# Substitutions in an antibody Fv against a Thermococci DUF2250 protein

The target is a DUF2250 domain-containing protein from Thermococci, possibly a single domain of it. All structures and binding effects here are computed, not measured, and may be mistaken.

Target sequence: MAKSPKLMALLKLIDDLGENAYWPQIVNKANNYGLKFIELRPLLEYALKKGYVREEGEIYVINVKIKR

Starting design: VH: EVQLVESGAEVKKPGASVKVSCKASGYTFTDYNIHWVRQAPGQRLEWMGWINPNIGITKYSQKFQDRVTITRDTSASTAYMELSSLRSEDTAIYYCARFNRRPPDSDEISLGYALGYWGQGTLVTVSS VL: QSALTQPASVSGSPGQSITISCTGTSSDFGNRFYISWFQQHPGKAPKLMLYDVSERPSGVSSRFSGSKSGNTASLTISGLQAEDEADYYCSSSLPLFRFVFGGGTKLTVL

Binder residues carry H: (heavy chain) or L: (light chain), target residues have no prefix, and numbering is sequential along each chain. The heavy-chain loops surround the target's Glu19, Asn20 and Tyr22. The long CDR-H3 reaches from helical Asp15 to the C-terminal tail, while the light chain meets the strands at Glu56 and Ile59. Each round is compared with the template, the best design so far.

## Round 1

H:Asn33Leu/H:Leu111Asp replaces a CDR-H1 hydrogen-bond partner of Glu19 and a CDR-H3 residue resting against Val64 and Lys65. The pair is predicted to be strongly deleterious, with no reliable complex modelled. Leucine's side chain cannot hydrogen-bond and aspartate brings charge to a nonpolar contact, so either could be responsible.

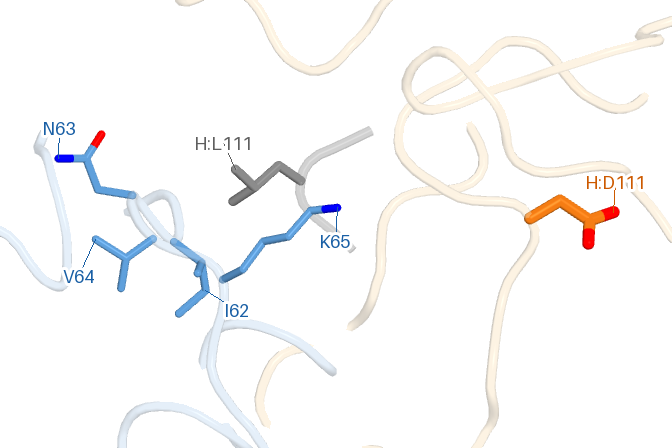
H:Leu111Asp overlaid on the earlier pose near Val64 and Lys65, with the old side chain gray, the new orange and target residues blue. Each close-up shows one of several predicted models, with close polar atoms joined by dashes; the text follows the consensus of the predictions, so the two can differ.

## Round 2

H:Asn54Glu/L:Pro95Arg changes a CDR-H2 residue grazing Asn20 and Gln25 and a CDR-L3 residue grazing Glu56. Binding is predicted to weaken sharply, and no dependable pose emerges. Such faint contacts do not explain this, though the proline may shape its loop.

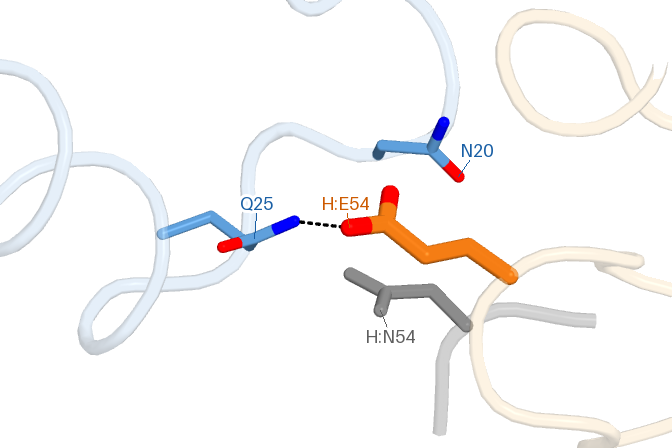
H:Asn54Glu beside Asn20 and Gln25.

## Round 3

H:Asp31Ile alters a CDR-H1 residue whose backbone hydrogen-bonds to Asn20. It is predicted to impair binding. Isoleucine only brushes Glu19 and Asn20, and the backbone bond disappears, although H:Asn54 gains a bond to Asn20. A branched hydrophobe probably suits this polar edge poorly.

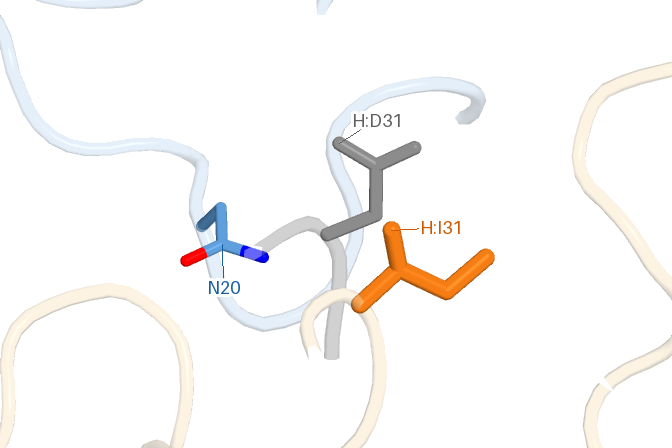
H:Asp31Ile beside Asn20.

## Round 4

H:His35Phe replaces a CDR-H1 side chain hydrogen-bonded to Glu19. The substitution is predicted to be highly deleterious, leaving no credible pose. Phenylalanine offers a ring without a donor, probably depriving the enclosed carboxylate of a partner.

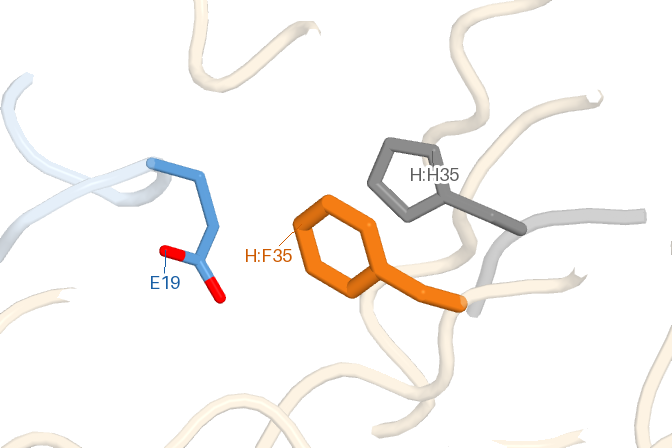
H:His35Phe beside Glu19.

## Round 5

In CDR-H2, H:Asn52Val replaces an amide that hydrogen-bonds to Asn20 and the Glu19 backbone. Binding is predicted to weaken greatly, and the complex cannot be placed reliably. Valine is similar in size but nonpolar, suggesting that the hydrogen bonds matter.

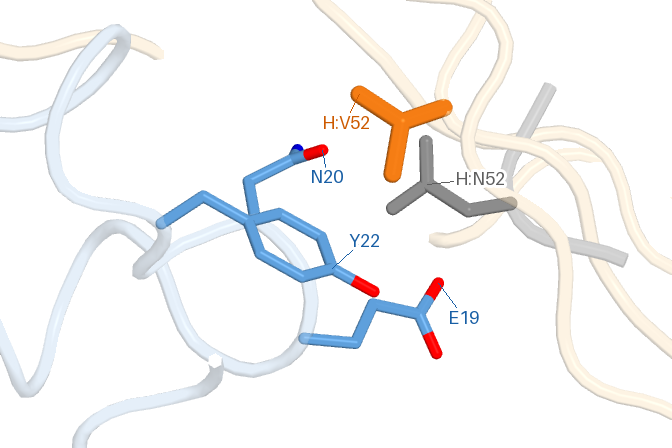
H:Asn52Val beside Glu19, Asn20 and Tyr22.

## Round 6

H:Leu111Gly removes the side chain lying against Val64 and Lys65. This is predicted to improve binding, and the variant becomes the template. The glycine backbone hydrogen-bonds to Asp15, H:Arg101 bonds to the Asp16 backbone, and H:Ser110 meets Lys65, while H:Tyr113 leaves Val61. Glycine's small size and flexibility may let CDR-H3 settle against the helix.

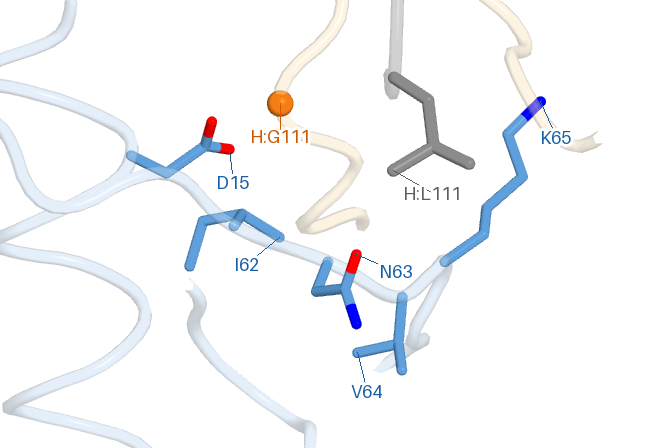
H:Leu111Gly with Asp15, Val64 and Lys65.

## Round 7

H:Ile109Phe/L:Leu96Lys changes a CDR-H3 residue nestled among Leu11, Lys12, Asp15, Ile62 and Arg68 and a CDR-L3 residue touching Glu56. Together they are predicted to impair binding. Phenylalanine keeps the backbone bond to Ile66 and extends to Met8 and Lys67, while lysine retains leucine's contacts without forming a salt bridge. The contacts do not explain the decline, though the ring may crowd its site.

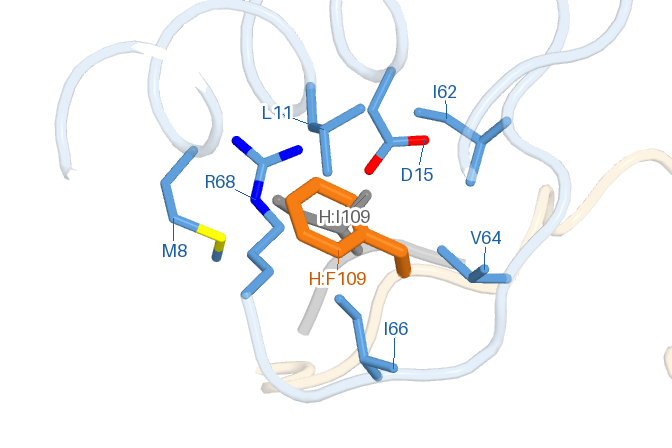
H:Ile109Phe among Met8, Leu11, Asp15, Ile62 and Ile66.

## Round 8

H:Pro104Leu/H:Ile109Leu replaces a CDR-H3 proline skimming Lys12 and the same nestled isoleucine. The combination is predicted to be deleterious. H:Leu104 makes only glancing contact, H:Leu109 touches Ile66 but loses Ile62, and L:Asp52 loses a salt bridge to Lys65. Either altered branching or a looser loop could account for this.

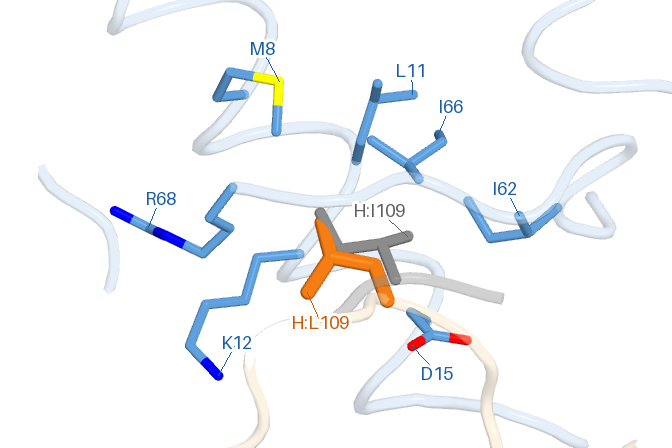
H:Ile109Leu among Leu11, Lys12, Ile62 and Ile66.

## Round 9

H:Phe99His/H:Asp107Trp changes CDR-H3 residues that respectively lie against Glu19 and form a backbone bond with Arg68. The pair is predicted to impair binding severely, and no trustworthy pose results. Histidine may fit less well beside Glu19, or bulky tryptophan may reshape the loop.

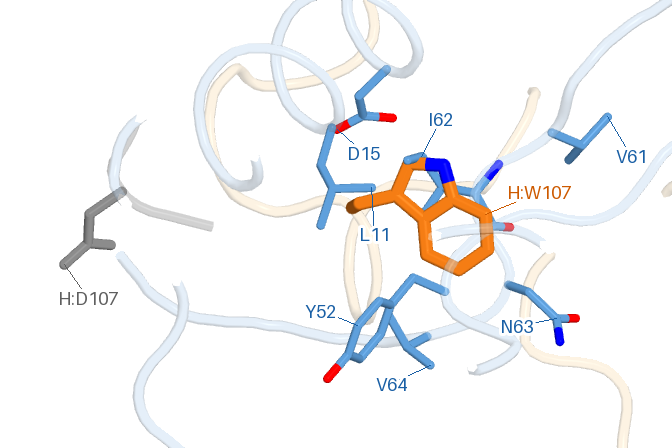
H:Asp107Trp overlaid on the earlier pose, with Leu11, Asp15, Tyr52 and Ile62.

## Round 10

H:Gly56Asp/L:Ser93Arg alters CDR-H2 and CDR-L3 residues with no persistent target contact. The pair is predicted to be beneficial and is carried forward. H:Asp56 stays off the target, while L:Arg93 forms a salt bridge with Glu56 despite nearby Arg54. H:Tyr113 regains Val61 and bonds to the Ile62 backbone, though H:Arg101 loses its Asp16 bond. The added charge pairing is a plausible cause, but neither substitution is tested alone.

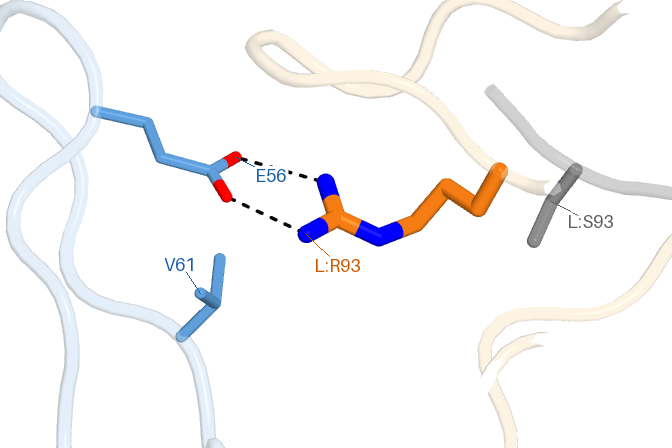
L:Ser93Arg with Glu56 and Val61.

## Round 11

H:Tyr32His/L:Phe97Ser replaces a CDR-H1 ring grazing Glu19 and Asn20 and a CDR-L3 ring pressed against Glu19, Ile59 and Val61. Binding is predicted to weaken greatly. The pose shifts, histidine has no lasting contact, serine merely brushes Glu56, and H:Gly111 loses its Asp15 bond. Uncovering the hydrophobic strand surface is a likely contributor.

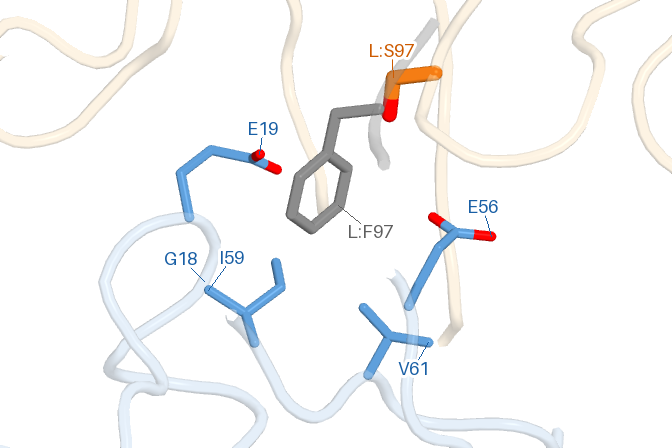
L:Phe97Ser with Glu19, Glu56, Ile59 and Val61.

## Round 12

H:Asn33His/H:Glu108Tyr changes a hydrogen-bond partner of Glu19 and a CDR-H3 residue lightly touching Asp15 and Lys65 through Lys67. This is predicted to be deleterious. Histidine preserves the Glu19 bonds and tyrosine lies against Lys65 and Lys67, but H:Thr30 loses its backbone bond to Asn20. Histidine's bulk or the loss of negative charge near the lysines may be the cost.

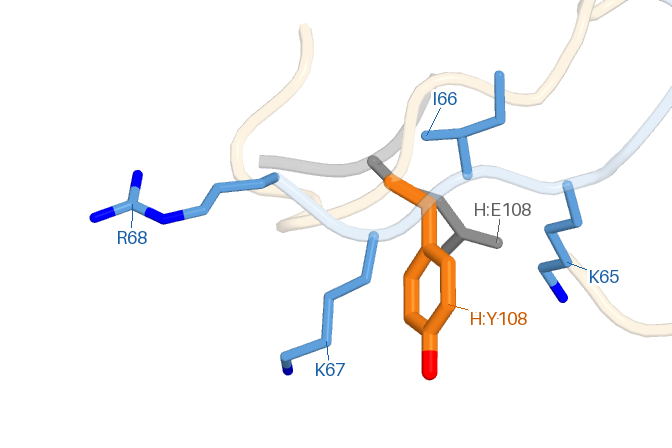
H:Glu108Tyr beside Lys65, Ile66, Lys67 and Arg68.

## Round 13

H:Tyr113Pro replaces a CDR-H3 residue that covers Val61 and Ile62 and hydrogen-bonds to the Ile62 backbone. It is predicted to be strongly deleterious. Proline holds no stable contact, and new light-chain contacts with Arg54 and Lys65 apparently cannot compensate. It probably both exposes the strand and constrains the loop.

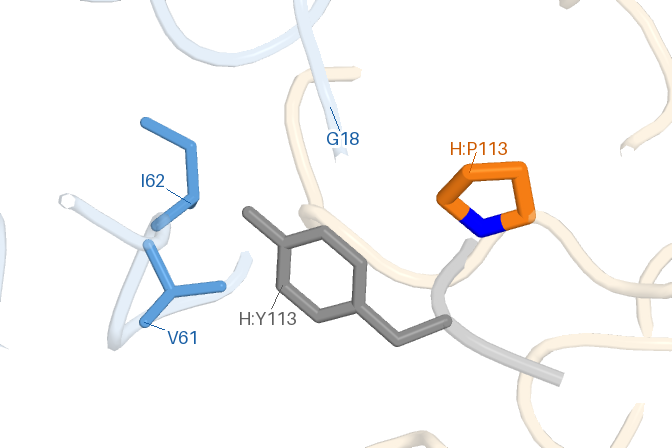
H:Tyr113Pro with Gly18, Val61 and Ile62.

## Round 14

H:Asn54Leu/H:Ser110Ile changes a residue grazing Asn20 and Gln25 and a CDR-H3 residue grazing Asp15, Ile62, Val64 and Lys65. The pair is predicted to strengthen binding and enters the template. Leucine sits against Asn20 and Gln25, and the H:Ile110 backbone bonds to Asp15 and Lys65. H:Ile109 gains packing with Ile66, while the H:Asp31 bond to Asn20 and the H:Arg102 bridge to Asp15 disappear. Closer packing and a better-seated loop may both contribute.

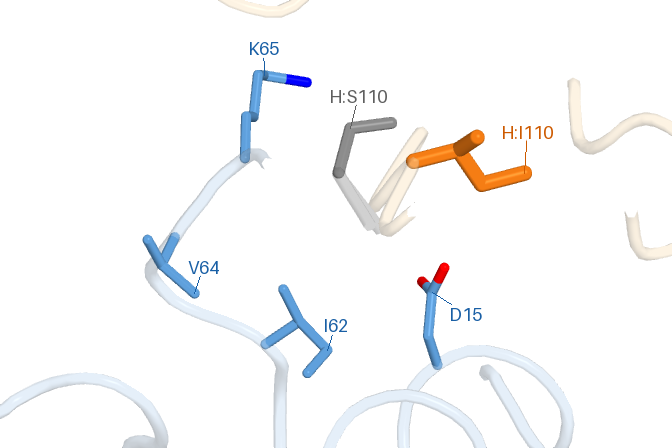
H:Ser110Ile with Asp15, Ile62, Val64 and Lys65.

## Round 15

L:Asp52Gly removes a CDR-L2 side chain that touches Lys65 and forms a salt bridge with it. The change is predicted to be neutral, so the template stays. Glycine bonds to Lys65 through its backbone, and H:Arg102 pairs with Asp15 and Asp16 as H:Arg101 releases Asp15. These exchanges may roughly cancel.

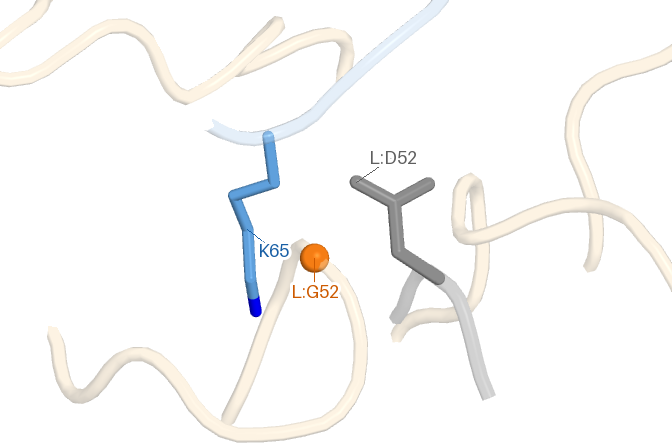
L:Asp52Gly beside Lys65.

## The final design

The best design comes from round 14 and carries H:Asn54Leu/H:Gly56Asp/H:Ser110Ile/H:Leu111Gly/L:Ser93Arg. It is predicted to bind far better than the starting design, with a confidently modelled interface.

Final sequence: VH: EVQLVESGAEVKKPGASVKVSCKASGYTFTDYNIHWVRQAPGQRLEWMGWINPLIDITKYSQKFQDRVTITRDTSASTAYMELSSLRSEDTAIYYCARFNRRPPDSDEIIGGYALGYWGQGTLVTVSS VL: QSALTQPASVSGSPGQSITISCTGTSSDFGNRFYISWFQQHPGKAPKLMLYDVSERPSGVSSRFSGSKSGNTASLTISGLQAEDEADYYCSSRLPLFRFVFGGGTKLTVL

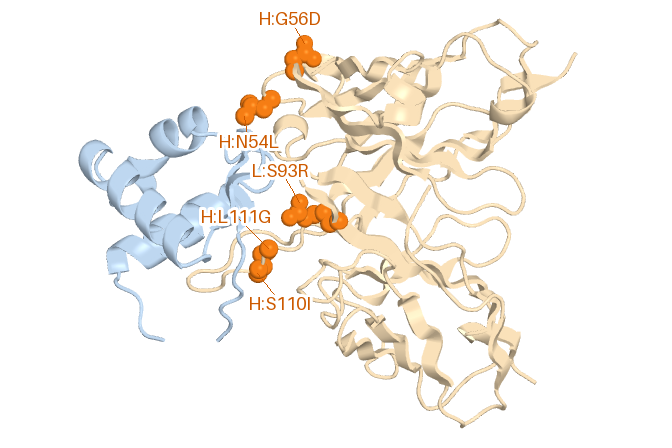
The final complex, with the target pale blue, the binder pale orange and side chains differing from the start as orange spheres.

## What the predictions favor

Around the target's Glu19 and Asn20, the predictions favor hydrogen-bonding side chains at H:His35 and H:Asn52, where nonpolar replacements each fare very badly. Keeping H:Asn33, H:Phe99 and L:Phe97 is also favored, although those are changed only in pairs.

Along CDR-H3, the preferred arrangement has glycine at H:111, backbone bonds to Asp15, H:Ile109 between the helix and Ile62, and the H:Tyr113 ring over Val61 and Ile62. Paired changes also support leucine at H:54, isoleucine at H:110 and arginine at L:93 facing Glu56. The L:Asp52 salt bridge appears dispensable.

The predictions argue against removing polar partners from the Glu19 loop, placing isoleucine at H:31, and stripping aromatic cover from the strands. Larger side chains that simply touch more of the target bring no assured gain.